How does a small helical protein grip a surface where greasy and polar groups sit side by side? This site mixes aromatic rings with hydroxyls, exposed backbone and charges of both signs, and any polar group that a binder covers needs a replacement for the water it loses.

The target was aminodeoxychorismate/anthranilate synthase component II from Algoriphagus: MGLLLLDHQDSFTYNLAELITEVTSFPLQIISSSSWQPAFLEDIRGVILSPGPMRPKDHPGLFPCIEACAEKNIPLLGVCLGHQGIGEYFGASLIQLPQVIHGRKKSIEVQPSDELFAGLPTLLEVGLYHSWMLEKDTLPEVLEIIGISAENEIMAIRHREKPIFGIQFHPESFLTPQGAQVMSNFISLCP

The starting design was a minibinder of 89 residues: QSRIERLLEALERALEAFKESEDKEAAFERIMALLRAIKEESGSRHIGRAASYFSYFYKKDGGNPDLVEYLREFIRDHSEEIIEEARRQ

This is the structural model for those sequences.
Amino acid sequence: MGLLLLDHQDSFTYNLAELITEVTSFPLQIISSSSWQPAFLEDIRGVILSPGPMRPKDHPGLFPCIEACAEKNIPLLGVCLGHQGIGEYFGASLIQLPQVIHGRKKSIEVQPSDELFAGLPTLLEVGLYHSWMLEKDTLPEVLEIIGISAENEIMAIRHREKPIFGIQFHPESFLTPQGAQVMSNFISLCP
Amino acid sequence: QSRIERLLEALERALEAFKESEDKEAAFERIMALLRAIKEESGSRHIGRAASYFSYFYKKDGGNPDLVEYLREFIRDHSEEIIEEARRQ
């Protein structure tokens, strides 16, 4: 049993894969979202949804994968695009930023009582590389904010009942020094 | 002074000089050459990952100088670890 990384044509899939293999000895399978099939979840202990270009709706396998993980109670972590996809799947809306972020360091406040941020300080420095974000006022009750910027931008979410998490920031970026620990915390939830 | 220490000092100077450089493309290529040499000398995953992100987004953003400063901070913060990794090579 291993981990699945669903790749959304991300320029840095290998960096994210390298981060994952740094923090676990579990086998890692990388599958393009365009090739998604439910059978890929057989013998999978957890799923990571990669960053990617455009919007969640432009990646056909993304929502079906989220749905399957939710139905089977498979641990799921969405990164950037994947985070946005999780939010939209559960009913949140996206808002486009006036300018694309192509690498900005920002301090965010996280909830250290949450499993995803266990052992981490309340304030984290993170690397941001996005043009869309979840609109806070549209976040459904089933989702909880577990990371937020000083400007009230959603930076991390979780499902209140299921082991489903999203992060807007890139844990694999050199701008995110605690990214390995965040990934390790997620993987510790994968049986 | 070890080779890795000389490389890290050269990188610091190249990063400092970037702001005042009249030829940004040459300055960028100098930084990239030094990052490659440091990765070869140390085997550092930190350097490899940083070089990948810096190169891609620097080019995509048409030469964003903030990325140069972020890289400078990153190298400074990890210099002792990079030196230790080189010693183990």
């Amino acid at each position: 049993m291993g981990l699945l990384l669903l790749d959304h044509q991300d320029s840095f899939t290998y960096n994210l894969a390298e981060l994952i293999t740094e923090v676990t000895s579990f086998p890692l399978q990388i599958i393009s979202s365009s090739s998604w099939q439910p059978a890929f979840l057989e013998d999978i202990r957890g799923v990571i949804l990669s960053p990617g270009p455009m919007r969640p709706k432009d990646h056909p396998g993304l929502f079906p994968c989220i749905e399957a993980c939710a139905e089977k109670n498979i641990p799921l972590l969405g990164v950037c695009l994947g985070h946005q996809g999780i939010g939209e799947y559960f009913g949140a809306s996206l808002i486009q930023l006036p300018q694309v972020i192509h690498g900005r360091k920002k301090s965010i406040e996280v909830q250290p009582s949450d499993e995803l941020f266990a052992g981490l300080p309340t304030l984290l420095e993170v690397g941001l590389y996005h043009s869309w974000m979840l609109e806070k006022d549209t976040l459904p009750e089933v989702l909880e904010i577990i990371g937020i910027s000083a400007e009230n931008e959603i930076m991390a979410i979780r499902h209140r009942e299921k082991p489903i998490f999203g992060i807007q920031f890139h844990p694999e970026s050199f701008l995110t020094p605690q990214g390995a620990q965040v990934m390790s915390n997620f993987i510790s939830l994968c049986p | 002074q070890s080779r890795i220490e000389r490389l890290l000092e050269a990188l610091e100077r190249a990063l400092e000089a970037f702001k005042e450089s009249e030829d940004k493309e040459a300055a960028f290529e100098r930084i990239m050459a030094l990052l490659r040499a440091i990765k070869e000398e140390s085997g550092s995953r930190h350097i490899g990952r940083a070089a990948s992100y810096f190169s891609y987004f620097y080019k995509k953003d048409g030469g964003n100088p903030d990325l140069v400063e972020y890289l400078r901070e990153f190298i400074r913060d990890h210099s002792e670890e990079i030196i230790e990794e080189a010693r183990r090579q």

All the structures and binding effects here came from computation rather than experiment. The binder met the target with its third and fourth helices. Each trial made one or more swaps in the working design, meaning the best binder so far. The swapped residues are always the binder's, and the partners they touch are the target's.

## Trial 1: Y53E

Let's begin in the middle of helix 3. Y53 lay against the target's F12, N15, Y129, E172, S173 and F174, and hydrogen-bonded to H170 and E172. Replacing it with glutamate was predicted to stabilize the complex greatly, and the swap entered the working design.

E53 hydrogen-bonded to Y129, S173 and the backbone of F174. A carboxylate can accept several hydrogen bonds at once, so this cluster of donors probably suited it better than it suited a bulky ring.

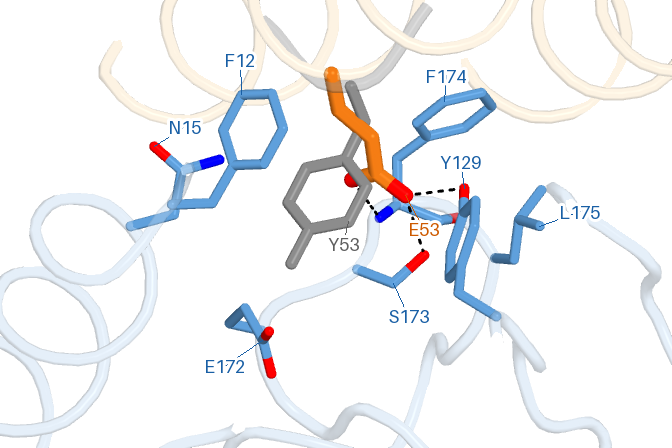
Y53E, with the old side chain in gray, the new one in orange, and target residues including Y129, S173 and F174 in blue. Each close-up shows one of several predicted models, with close polar atoms joined by dashes; the text follows the consensus of the predictions, so the two can differ.

## Trial 2: E53W

Next, tryptophan replaced that glutamate, the partner of Y129, S173 and F174. The swap was predicted to destabilize the complex, so E53 stayed.

W53 touched a broad patch, including F12, G103, H170 and L175, but made none of the glutamate's hydrogen bonds. With both aromatics behind glutamate, satisfying the donors seemed to matter more here than covering surface.

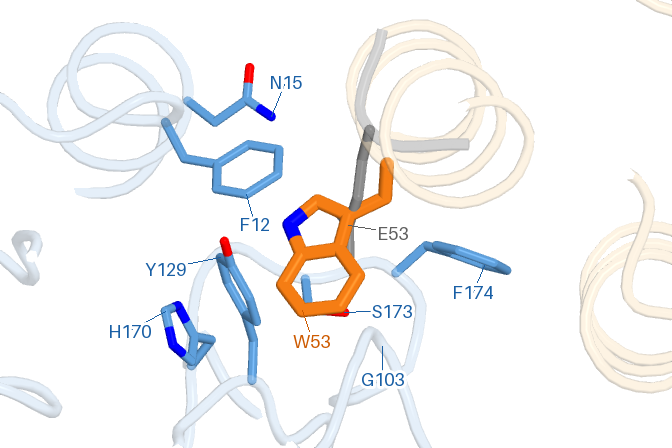
E53W among the target's F12, Y129, H170, S173 and F174.

## Trial 3: R45K + S52H + F57N + Y70D

On helix 3, R45 rested on the target's E18, S52 grazed F12, and F57 lay against F12 and Y129. On helix 4, Y70 contacted R104, K105 and L175 and hydrogen-bonded to the K105 backbone. Together these swaps were predicted to stabilize the complex, and all four were carried forward.

K45 stayed on E18. H52 leaned on F12 and hydrogen-bonded to the backbone of S11, while N57 bonded to the backbone of H102. D70 formed a salt bridge with K105, and the binder's unchanged L67 settled against F174 and L175. Better polar pairing was a plausible cause, though no swap could be credited alone.

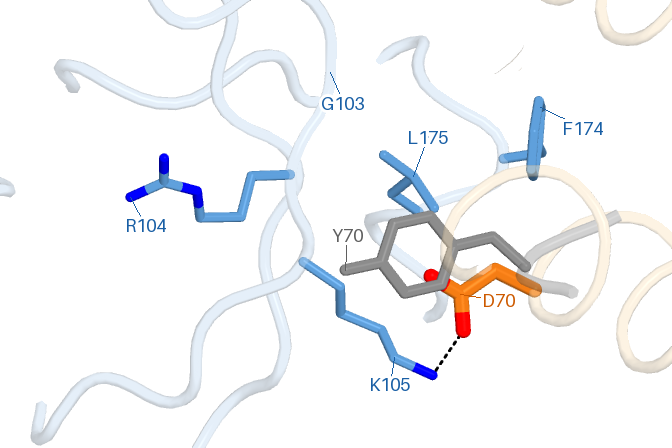
Y70D beside the target's R104, K105 and L175.

## Trial 4: H52Q + D61F + D70E + L71K

Here H52 had been engaging the target's S11 and F12, D61 just brushed H102, D70 paired with K105, and L71 covered F174. The combination was predicted to destabilize the complex severely and was dropped.

The variant could not be placed reliably on the target, leaving no new contacts to read. A charged lysine against the F174 ring was one suspect among the four swaps.

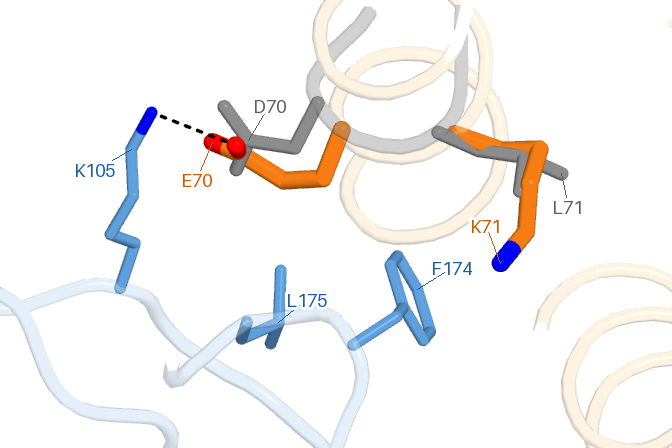
D70E and L71K near the target's K105, F174 and L175.

## Trial 5: Y56L + L67H + D70M + E73Y

The binder's Y56 touched S11, F12 and Y129, and its L67 touched G103, F174 and L175. D70 and E73 both made salt bridges with the target's K105. A large destabilization was predicted, and the working design stood.

L56 retained only F12, and H67 only G103, where it made a backbone hydrogen bond. M70 lay against K105, F174 and L175, while Y73 found no lasting partner. Removing both acids from K105 while thinning the packing elsewhere probably added up.

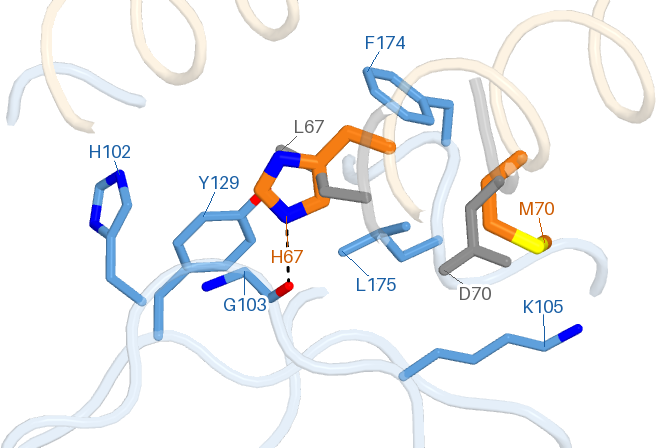
L67H and D70M with the target's G103, K105, F174 and L175.

## Trial 6: L67H

What about L67H alone? The leucine sat on helix 4, spanning the target's G103, F174 and L175. Histidine was predicted to destabilize the complex and was not kept.

H67 touched only G103, and the binder's Y56 lost its contact with Y129. The likely cost was the nonpolar cover that leucine had given the F174 region.

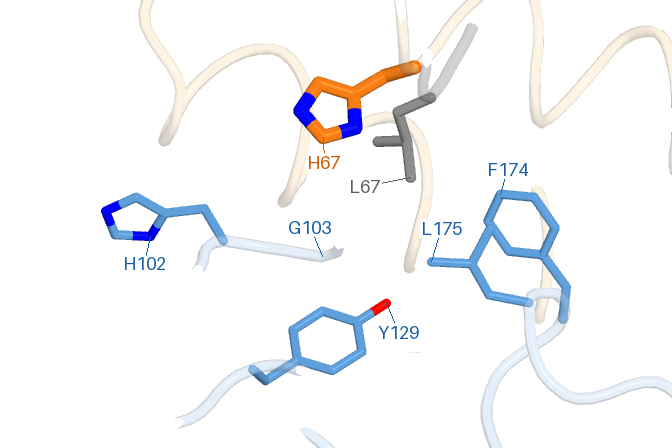
L67H beside the target's G103, F174 and L175.

## Trial 7: R49W + L71R + E73D

R49, on helix 3, contacted the target's N15 and made salt bridges with E18 and E22. On helix 4, L71 rested on F174 and E73 paired with K105. These swaps were predicted to destabilize the complex greatly, and none was retained.

No dependable bound arrangement emerged. Chemically, tryptophan could not replace the charge facing two glutamates, and arginine brought a charge to a nonpolar contact. Either might have contributed.

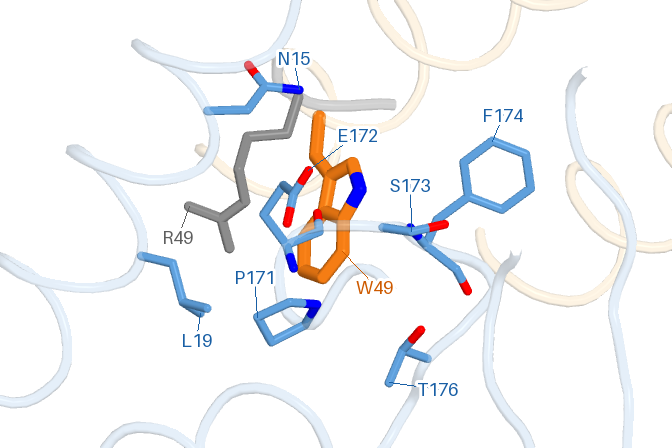
R49W, laid onto the earlier design's pose, near the target's N15, L19 and E172.

## Trial 8: H52L + E53R + L67V

Before these swaps, H52 bonded to the target's S11 backbone, E53 to Y129, S173 and the F174 backbone, and L67 spanned G103, F174 and L175. The prediction was a strongly destabilized complex, so the working design was unchanged.

Again the binder's placement was too uncertain to interpret. My main suspect is E53R, which offered a long, positive donor where an acceptor had fitted, but its effect was not isolated.

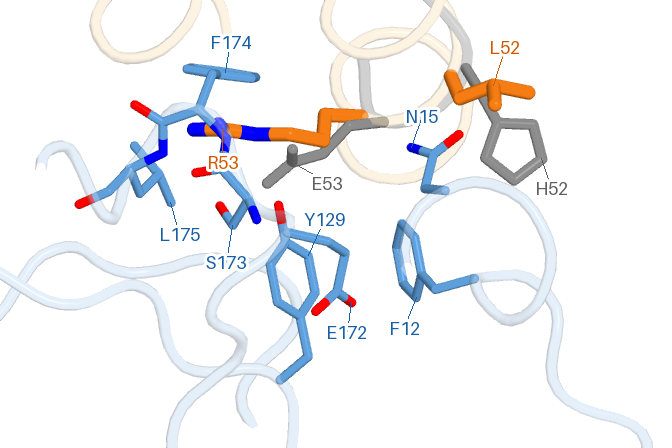
E53R and H52L, laid onto the earlier design's pose, with the target's F12, Y129, S173 and F174.

## Trial 9: Y58F + K60Y + N64D

Of these binder residues, only K60 had a steady partner, the target's H102. Y58 sat with it on helix 3, and N64 in the following loop. The set was predicted to stabilize the complex and joined the working design.

Y60 lay against H102, while F58 and D64 made no lasting contact. Elsewhere, the binder's Y56 gained H102, K45 gained E22, and L67 let go of L175. An aromatic face may have suited the histidine ring better than a flexible lysine did, although the other swaps could have acted indirectly.

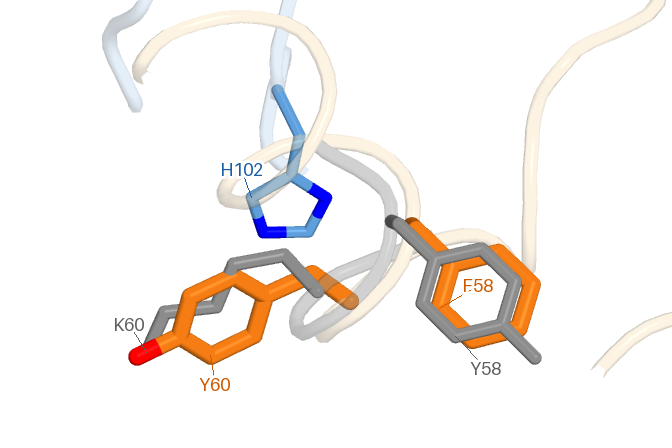
K60Y and Y58F, shown with the target's H102.

## Trial 10: D61E + L67H + V68A

By now D61 hydrogen-bonded to the target's H102, and L67 touched G103 and F174. V68, on helix 4, had no steady target partner. Changing all three was predicted to destabilize the complex, and they were left as before.

E61 exchanged the hydrogen bond for a salt bridge with R104. H67 bonded to the G103 backbone but left F174, as did the binder's A50, and A68 stayed out of contact. Uncovering F174 may have outweighed the new polar pairs.

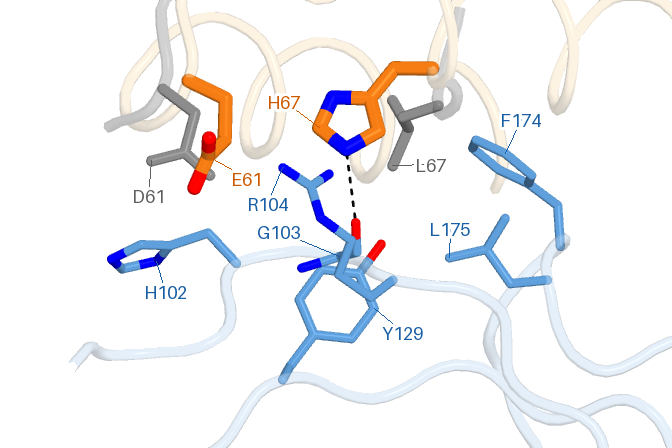
L67H and D61E near the target's H102, G103, R104 and F174.

## Trial 11: R49L + N57D + D70S + F74L

R49 bridged the target's E18 and E22, N57 bonded to the H102 backbone, D70 paired with K105, and F74 rested on F174. This variant was predicted to destabilize the complex by a wide margin and was set aside.

L49 touched N15 and E18 without salt bridges, and D57 only skimmed H102 and G103. S70 hydrogen-bonded to K105, and both it and L74 touched F174. Lost charge pairing on both helices, plus the missing backbone bond, offered a likely explanation.

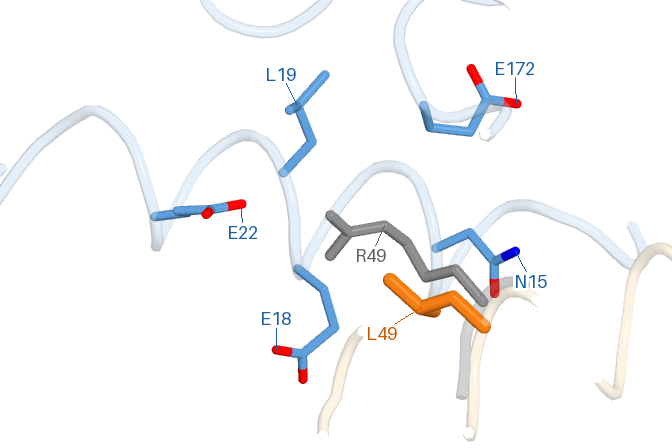
R49L facing the target's N15, E18 and E22.

## Trial 12: Y60F + D61S + F74Q

Y60 and D61 both engaged the target's H102, while F74 met F174 from helix 4. The three swaps were predicted to destabilize the complex and went no further.

F60 kept its contact, but S61 scarcely reached H102. Q74 still touched F174, though the binder's A50 no longer did. The cost could have come from the lost hydrogen bond, from a polar amide against the ring, or both.

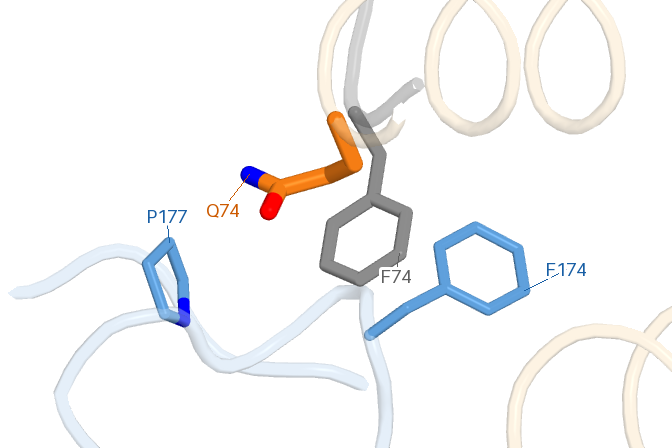
F74Q beside the target's F174 and P177.

## Trial 13: L67H

L67H came up alone again, now in a working design whose leucine touched the target's G103 and F174. Here too it was predicted to destabilize the complex, and leucine remained.

H67 made only glancing contact with H102, G103 and R104. As in trial 6, losing F174 was the probable reason.

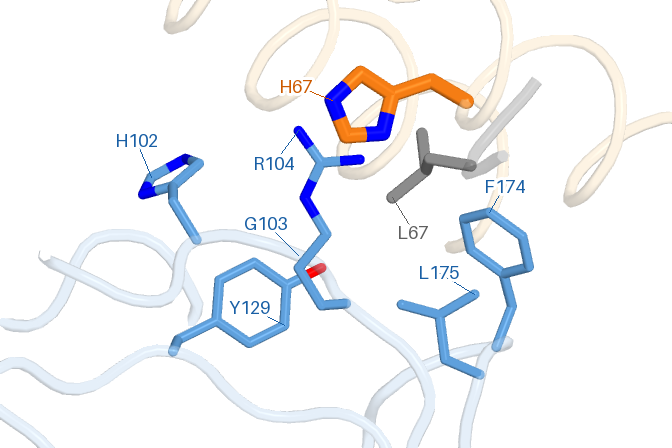
L67H with the target's H102, G103, R104 and F174.

## Trial 14: D61E

This swap lengthened by one carbon the acid that hydrogen-bonded to the target's H102. It was predicted to leave the stability of the complex about the same, so D61 stayed.

E61 preserved both the bond and the packing with H102, suggesting that either length could serve. That also made D61E a less likely culprit in trial 10.

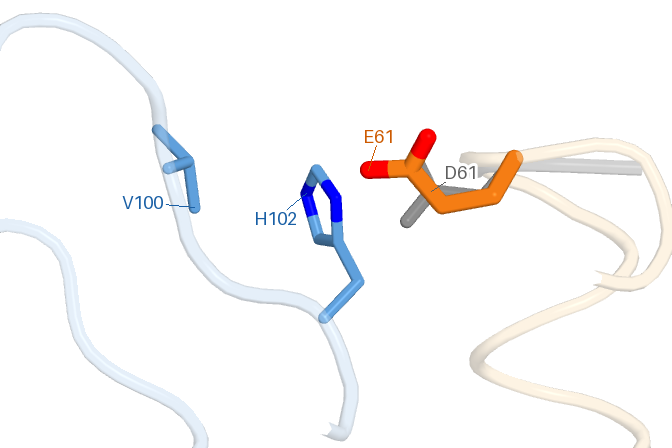
D61E near the target's V100 and H102.

## Trial 15: L11A + D61E + D66E + L67H

Neither L11, on helix 1, nor D66, on helix 4, had a steady target contact. D61 held the target's H102, and L67 touched G103 and F174. The combination was predicted neither to stabilize nor to destabilize the complex appreciably, and it was not adopted.

A11 made no contact, E61 kept H102, and E66 brushed R104. This time H67 bonded to the G103 backbone while also staying against F174. That may be why histidine was tolerated, though the contacts did not reveal which companion swap allowed it.

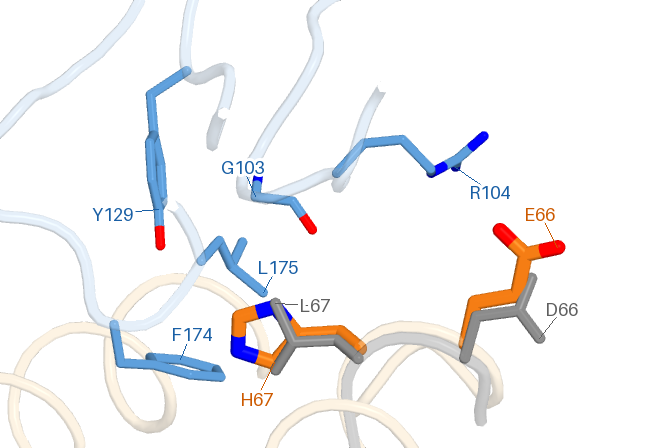
L67H and D66E with the target's G103, R104 and F174.

## What this target wants

The best design was the one from trial 9, carrying R45K + S52H + Y53E + F57N + Y58F + K60Y + N64D + Y70D. Its interface was modelled with confidence, and its complex was predicted to be far more stable than the starting one.

Its sequence was: QSRIERLLEALERALEAFKESEDKEAAFERIMALLRAIKEESGSKHIGRAAHEFSYNFKYDGGDPDLVEDLREFIRDHSEEIIEEARRQ

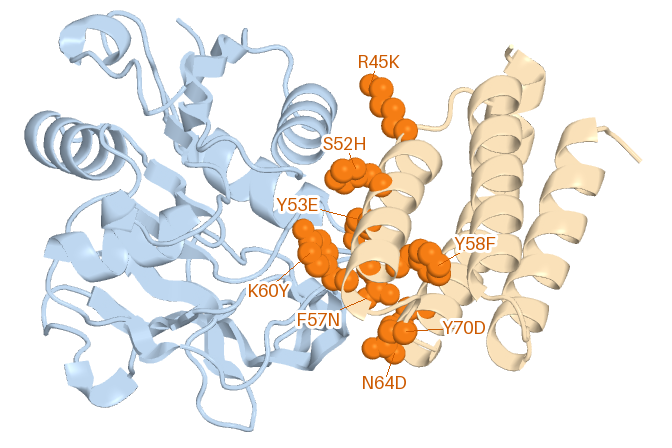
The whole final complex, with the target in pale blue, the binder in pale orange, and side chains that differ from the start as orange spheres.

So what did the predictions favor? Most clearly, they favored glutamate at binder position 53, accepting hydrogen bonds from the target's Y129, S173 and F174 backbone. Around the F174 ring they favored nonpolar cover from the binder's A50, L67, L71 and F74, of which only L67 was tested alone.

With less certainty, since the swaps came in groups, they favored complementary charges: the binder's R49 facing E18 and E22, and its D70 facing K105. The same caution applied to hydrogen-bonding side chains at 52 and 57 for the target's exposed backbone, and to aromatics at 56 and 60 around its H102. Either acid served at binder position 61.

The predictions argued against an aromatic at 53, and against a histidine at 67 that left the target's F174. Combinations that removed the salt bridges, or put positive charge at binder position 53 or 71, were among the least favored of all.